# Designing a minibinder against a DUF2147 protein

A phenylalanine on a target loop dominates this site, with side chains from every binder helix gathered around it. The target is a DUF2147 domain-containing protein from Granulibacter bethesdensis, and the binder is a helical minibinder of 68 residues. All complexes here are computer models, and the binding outcomes drawn from them are predictions rather than measurements.

Target sequence: MIRMLSASCLNHMRCRLLQGALMAALILMPCRGWSAEPDPLLGPWLTQDREAVIELVQCKPRSDRSGQLGLCGRIKGITLDHPDDPMPVDVWGRPQCGETIIETGPRDADGHWPGRILDPRKGSWYSVSLWIGPDGNLRVRGYIGISLFGETQSWTRYHGRLRTDCLMQRMAKAD

Starting binder: MTRLERLGEMLEELDAKFGEALIARVRAYLAEKGLDPGEMREILMADDADEAIEEMMEFLEEVEAELN

Predicted complex (target, then binder):
């Protein structure tokens, strides 16, 4: 029998921002009248595990030659397990604060934004699809290659302070 | 390119070529291991996943050879 041994055995280091965001993965613009409305996916989102804030902005996809805009997600909030912990870096030694970890192409016919999401600890990109659910939350479905290996998370709109150093206090779960 | 990325690309390419035939083989692979897809996904995303990823890539090479 093959044993499923060390899938999540890591101790004090398991609580890293980006592991949570990827397991997560770990997520308005306000409404306006008749003028063109910003895409409801734009702005800061709290990941499902409440350990990070990812800000979505419009961007030009690097691989898309159509000129259509996609979405880029940047790390804007990070909780630390211990106050003395160093700010996290990715596998290449770059600061995770400000890092682009989501890149999508244009919105598809189903209203979803297909793209990729980075696990900065491993340096691995995997597939992602983004959309707004009926509750107004951001759906983030990440998968390894095929839909069979997918998991959908819900990220909530973040309304708190964003520091330039990305430091934030861990937010309590909403009731 | 990481091993996880390579695995993902193999899965996408084989799914595009073989569709449900690939999915059926992957489900059988998981059943033999006693895992559901979510459990396998967690294994593949773990910090120590390299062996599991390589094993699945070897399996997918066998599936490709059989389905071609």
């Amino acid at each position: 029998m093959i044993r499923m041994l060390s899938a999540s055995c890591l101790n004090h280091m398991r609580c890293r921002l980006l592991q949570g965001a990827l397991m997560a993965a770990l997520i308005l613009m306000p409404c306006r009248g008749w003028s063109a409305e910003p895409d409801p996916l734009l702005g800061p989102w709290l990941t499902q595990d409440r350990e990070a804030v990812i800000e979505l902005v419009q961007c030009k996809p690097r691989s898309d030659r159509s000129g259509q805009l996609g979405l880029c997600g940047r790390i804007k909030g990070i909780t630390l397990d211990h106050p003395d912990d160093p700010m996290p870096v990715d596998v290449w030694g770059r600061p995770q604060c400000g890092e682009t970890i989501i890149e999508t192409g244009p919105r598809d016919a189903d209203g979803h934004w297909p793209g990729r999401i980075l696990d900065p600890r491993k340096g691995s990109w995997y597939s992602v699809s983004l959309w707004i659910g009926p509750d107004g939350n951001l759906r983030v479905r990440g998968y390894i290659g095929i839909s069979l290996f997918g998991e959908t998370q819900s990220w909530t709109r973040y309304h708190g302070r964003l520091r330039t150093d990305c430091l934030m206090q861990r937010m309590a779960k909403a009731d | 390119m990481t091993r996880l990325e390579r695995l993902g690309e193999m899965l996408e390419e084989l799914d595009a070529k073989f569709g449900e035939a690939l999915i059926a083989r992957v489900r059988a692979y998981l059943a033999e291991k006693g895992l559901d897809p979510g459990e396998m996904r967690e294994i593949l995303m773990a910090d120590d996943a390299d062996e599991a990823i390589e094993e699945m890539m070897e399996f997918l090479e066998e599936v490709e050879a059989e389905l071609n």

That phenylalanine, F149, forms a hydrophobic patch with target I144, I146 and L148, flanked by acidic E151. Another stretch of the target supplies R121, K122, S124 and Y126. Each step modifies the incumbent, the best design so far.

## Step 1: E13R

E13R improves predicted binding and is carried forward. This helix 1 position makes no lasting contact with the target as either glutamate or arginine, so the contacts do not explain the gain.

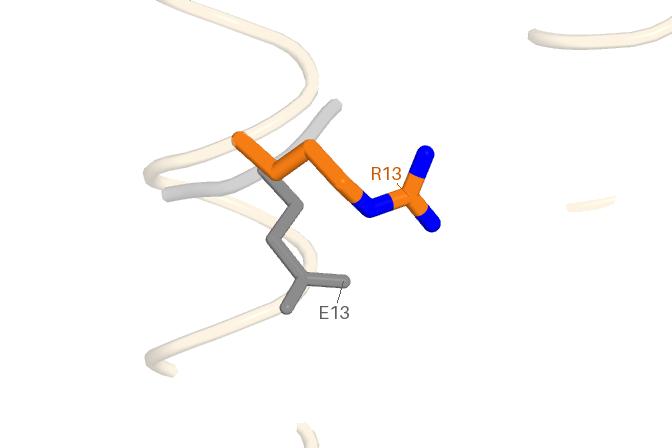
E13R, with the old side chain gray and the new one orange; target residues, blue in close-ups, are too distant to appear. These views use one predicted model apiece and draw its polar contacts as dashes; the discussion ignores those that don't recur across predictions.

## Step 2: R27M/R41T

With R27M/R41T, predicted binding is essentially unchanged, and the incumbent stays. Binder M27 rests against target L148 as the arginine did. On helix 3, T41 still touches target F149 and G150 but gives up a salt bridge to E151 and a hydrogen bond to the G150 backbone. These polar links seem dispensable, unless M27 compensates.

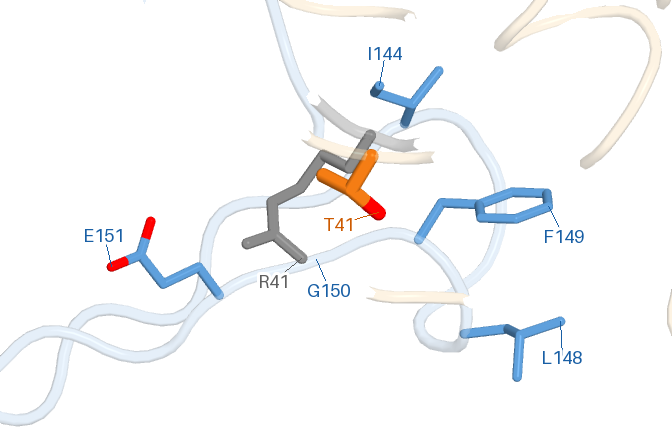
R41T beside target I144, L148, F149, G150 and E151.

## Step 3: G8A/P37K/A46N

Predicted binding is reduced by G8A/P37K/A46N, which is dropped. Binder A8 settles against target I144, and position 46 still only grazes K122. K37 keeps the proline's contact with target L148 but loses F149, a plausible cost that this combination cannot isolate.

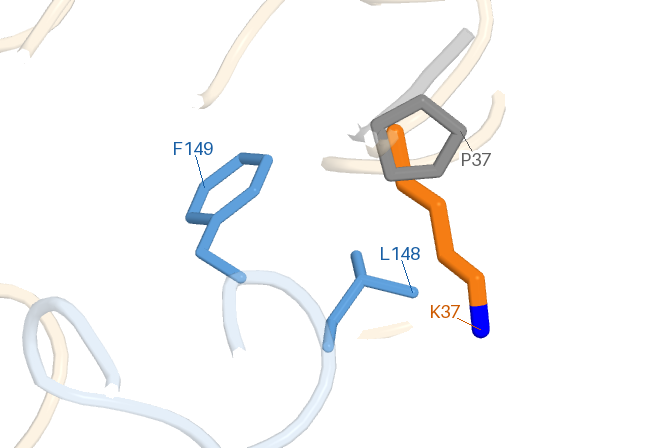
P37K with target L148 and F149.

## Step 4: E12P/L30M/R41Q

E12P/L30M/R41Q greatly reduces predicted binding and is discarded. The variant cannot be placed reliably, so its contacts are unknown. In the incumbent, E12 touches target G145, while L30 and R41 both meet F149. Proline lacks the backbone NH needed for helical hydrogen bonding, making a distorted helix 1 a reasonable suspect.

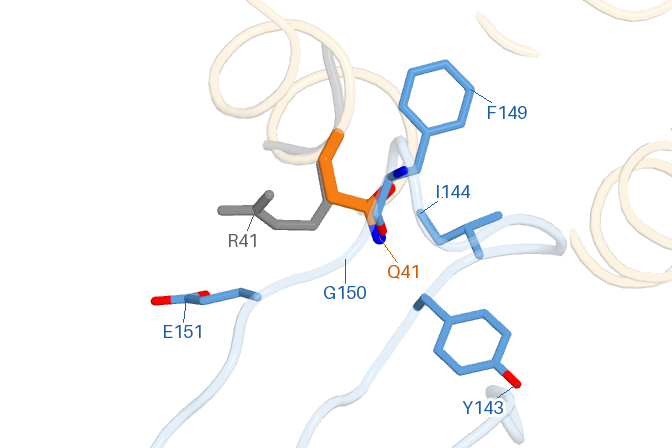
R41Q, overlaid on the earlier pose, near target Y143, I144, F149, G150 and E151.

## Step 5: T2H/L11V/M45Y

Predicted binding is sharply reduced with T2H/L11V/M45Y, and the incumbent stands. No dependable pose emerges. Beforehand, binder T2 hydrogen-bonds to target S124, L11 covers I144, G145, I146 and F149, and M45 lies against Y126 and I144. Valine may underfill the leucine's space, or rigid tyrosine may fit poorly where flexible methionine sat.

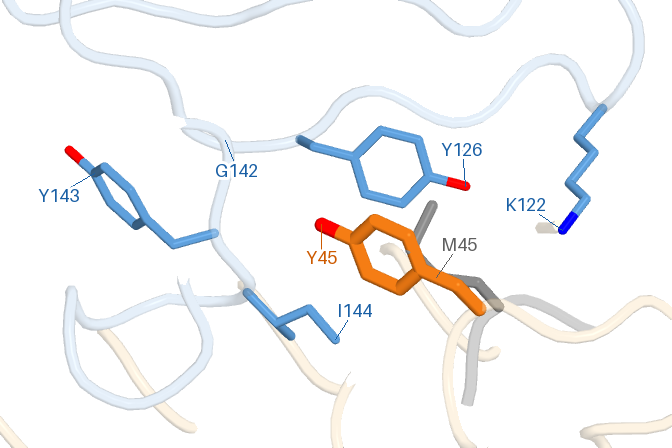
M45Y among target K122, Y126, G142, Y143 and I144.

## Step 6: T2N/L11Y/D15L

T2N/L11Y/D15L leaves predicted binding much reduced and is set aside. The binder's placement is again uncertain. Tyrosine could crowd the hydrophobic loop where binder L11 sits, though the contacts of T2 with target S124 and of D15 with target I146 are also at stake.

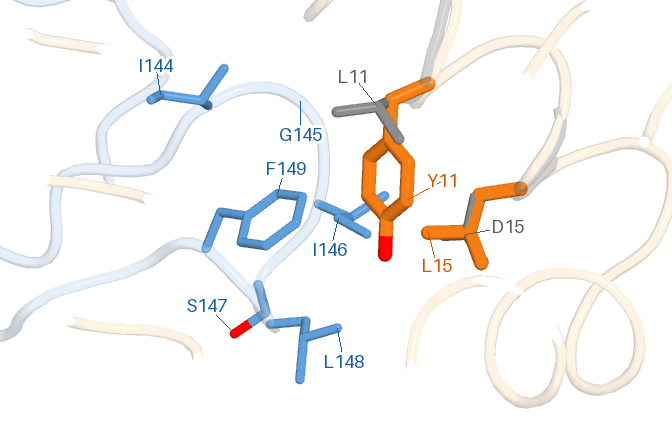
L11Y and D15L, superposed on the earlier pose, along target I144 through F149.

## Step 7: G38K/R41F

With G38K/R41F, predicted binding is improved, giving a new incumbent. Binder F41 forfeits the arginine's polar bonds but retains target F149, G150 and E151 as neighbors and adds G142, Y143 and I144. Glycines leave the target backbone accessible, which probably suits a flat ring. Binder K38 also reaches target E151, so the gain may be shared.

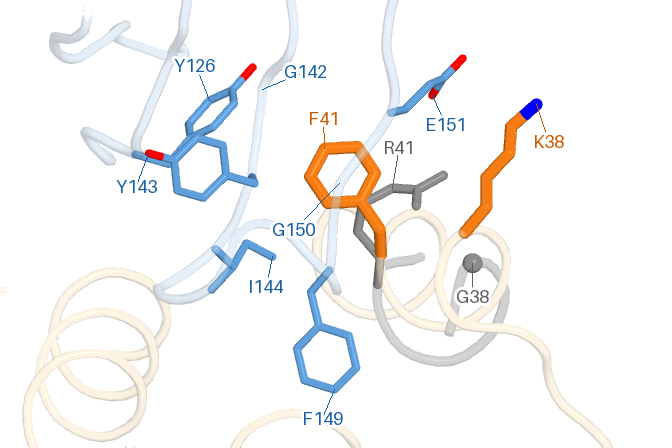
R41F and G38K with target Y126, G142 to I144, and F149 to E151.

## Step 8: E12I/M40I/M45A

E12I/M40I/M45A reduces predicted binding and is not kept. Binder I12 and I40 preserve contact with target G145 and F149, respectively. The short A45 touches target Y126 but no longer I144, while binder L30 loses F149 and K38 loses E151. Thinner packing may be responsible, despite some new contacts elsewhere.

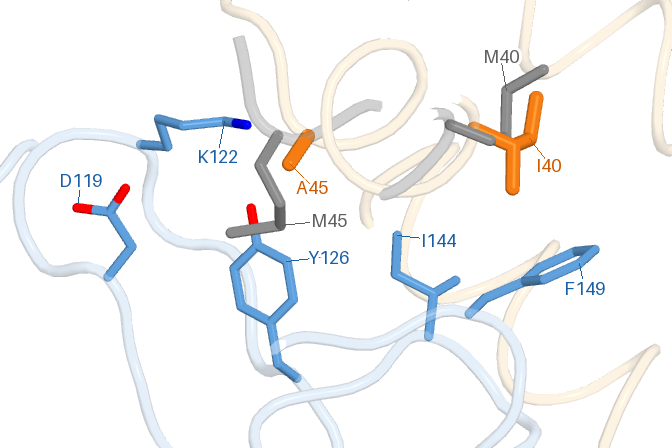
M45A and M40I near target D119, K122, Y126, I144 and F149.

## Step 9: F41Y

Predicted binding is about the same with F41Y, so phenylalanine stays. Tyrosine meets the same target residues, suggesting that the ring does the work and the hydroxyl is merely tolerated.

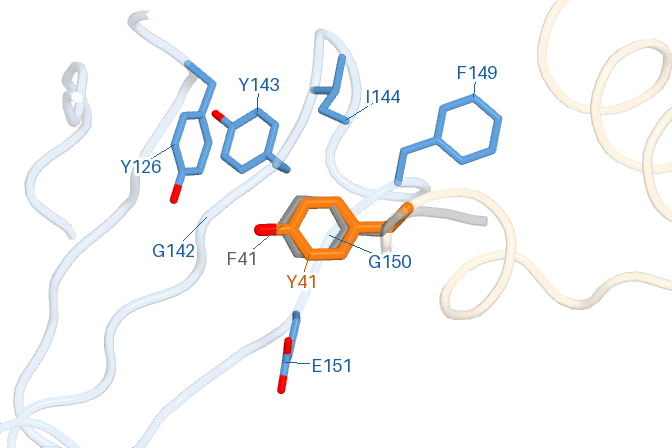
F41Y against target Y126, G142 to I144, and F149 to E151.

## Step 10: F41I/E42H

After F41I/E42H, predicted binding is reduced, and the incumbent holds. Binder I41 reaches only target F149 and G150. H42 removes a negative charge beside target E151, but any relief appears outweighed by replacing a broad ring with a compact, branched side chain.

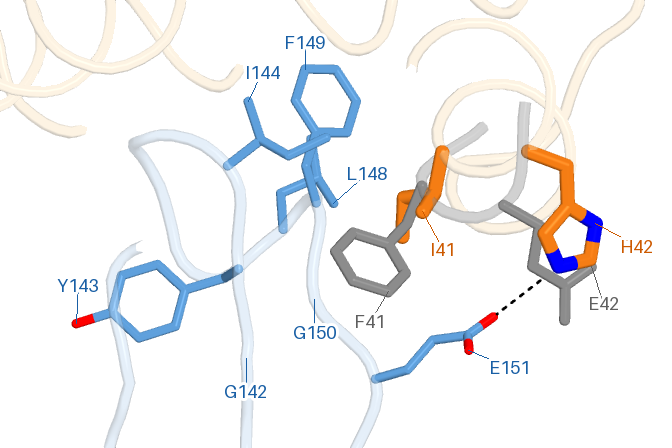
F41I and E42H beside target G142 to I144 and L148 to E151.

## Step 11: L7Y/V26I/F41L

L7Y/V26I/F41L strongly reduces predicted binding and is dropped. Binder Y7 and I26 keep their respective target partners, I144 and F149. L41 loses target G142, Y143 and E151, and binder L11 slips off I144. Hydrophobicity alone seems insufficient at position 41, although the other substitutions may contribute.

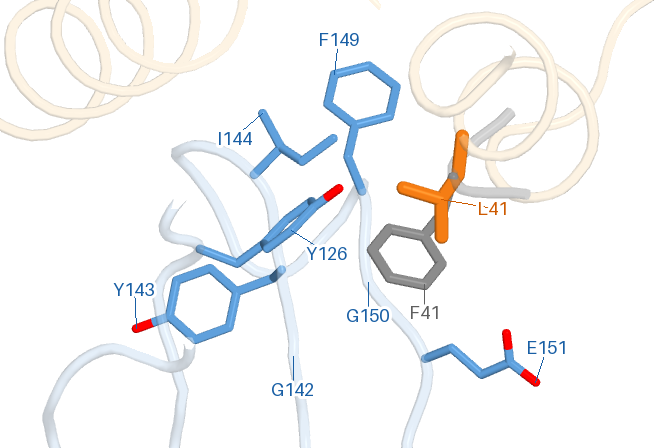
F41L with target Y126, G142 to I144, and F149 to E151.

## Step 12: F41R/L44F/M57L

Predicted binding is reduced under F41R/L44F/M57L, so none is adopted. Binder R41 regains its salt bridge to target E151 but leaves G142, Y143 and I144. F44 adds contact with target F149, and position 57 remains off the interface. The new contacts apparently cannot make up for the ring at 41.

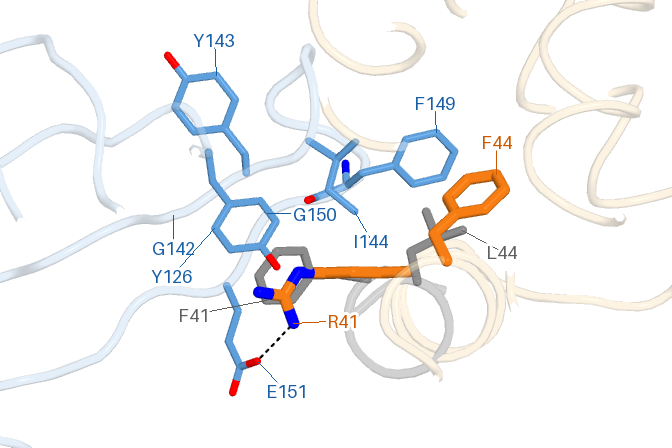
F41R and L44F near target Y126, G142 to I144, and F149 to E151.

## Step 13: L30F/M40E/D47E

L30F/M40E/D47E reduces predicted binding, leaving the incumbent in place. Binder F30 still meets target F149, and E47 forms a salt bridge with R121. E40, however, loses the methionine's contact with F149. A carboxylate is probably a poor fit beside this nonpolar cluster.

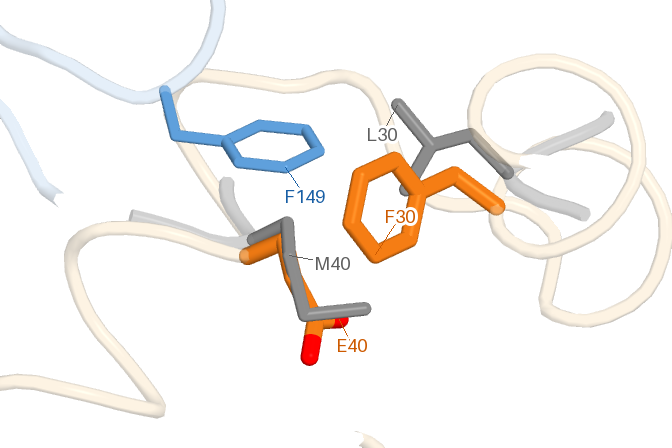
L30F and M40E around target F149.

## Step 14: F41A

With F41A alone, predicted binding is greatly reduced, and F41 is retained. Alanine touches only target F149, while binder L4, L7 and K38 lose contact with S124, I144 and E151, respectively. This substitution isolates the ring's importance and suggests that it also helps seat the rest of the binder.

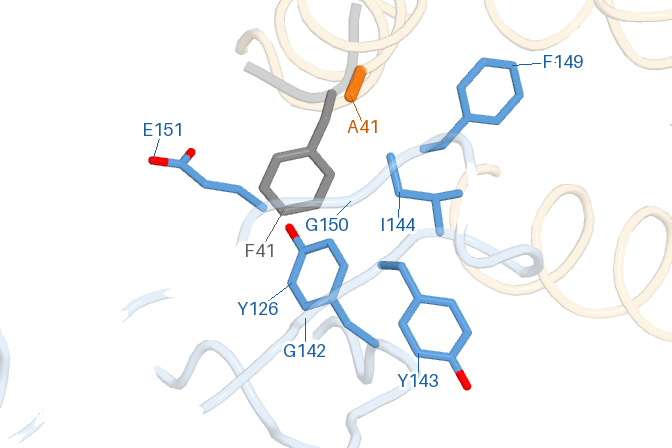
F41A facing target Y126, G142 to I144, and F149 to E151.

## Step 15: L30V/E42R/L44W

L30V/E42R/L44W improves predicted binding and becomes the incumbent. Binder V30 stays against target F149. R42 turns a like-charge pairing with target E151 into a salt bridge. W44 spans target I144 and F149, where leucine reached only I144, although binder M45 loses its own I144 contact. Both charge matching and the larger aromatic surface could help.

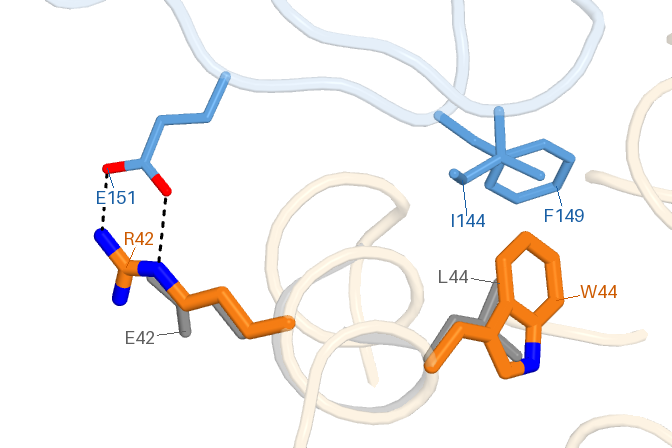
L44W and E42R with target I144, F149 and E151.

## Step 16: D15F/R42A

Predicted binding is effectively unchanged by D15F/R42A, which is not carried forward. Binder F15 touches target I146 as aspartate did, and A42 loses the salt bridge to E151. Either that bridge adds little once the repulsion is gone, or F15 offsets its loss.

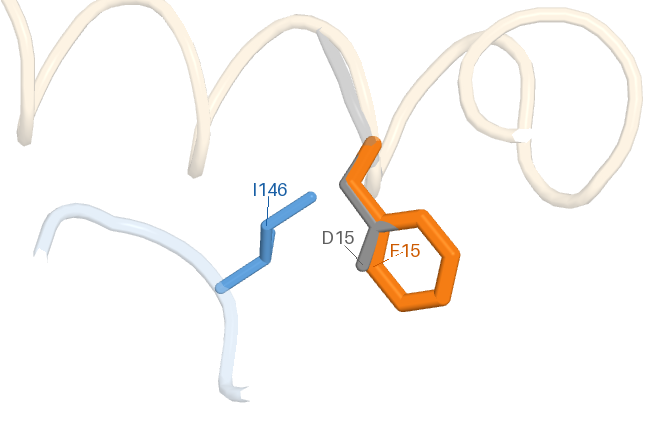
D15F beside target I146, with the old binder overlaid on the new pose.

## Step 17: D47T

D47T leaves predicted binding about level, so aspartate stays. This binder loop residue trades a salt bridge with target R121 for a glancing contact with K122, implying that the bridge contributes little.

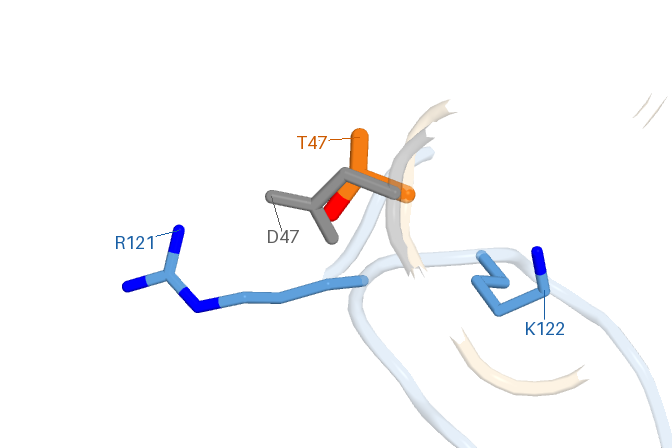
D47T near target R121 and K122.

## The best design and what the target wants

The best design, from step 15, carries E13R/L30V/G38K/R41F/E42R/L44W. Its predicted binding is greatly improved over the start, and its interface is modeled with confidence.

Final binder: MTRLERLGEMLERLDAKFGEALIARVRAYVAEKGLDPKEMFRIWMADDADEAIEEMMEFLEEVEAELN

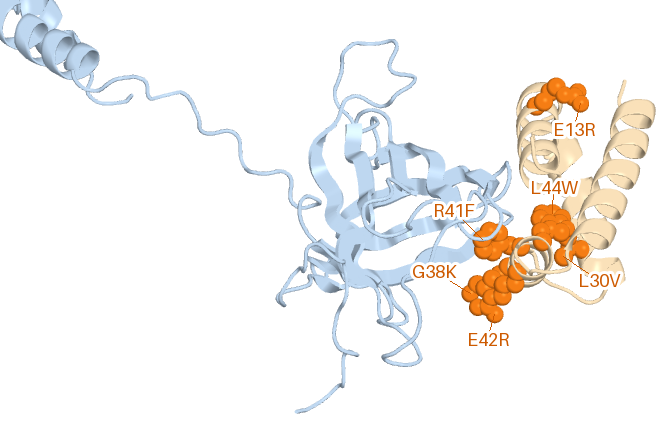
The whole final complex, with the target pale blue, the binder pale orange, and side chains that differ from the start as orange spheres.

The predictions favor an aromatic ring at binder position 41, either phenylalanine or tyrosine, lying across target G142 to I144 and F149 to E151. Around it they favor nonpolar side chains: binder L11 and W44 spanning target I144 and F149, V26, V30, P37, M40 and M56 surrounding F149, and M45 on Y126. Support for these comes from contacts and combined substitutions, so it is less direct.

At the rim, positive or neutral binder residues appear to suit target E151, while individual salt bridges seem optional. The predictions argue most clearly against removing the ring at 41. More tentatively, they disfavor charge at 37 or 40, resizing L11 or M45, and proline within helix 1.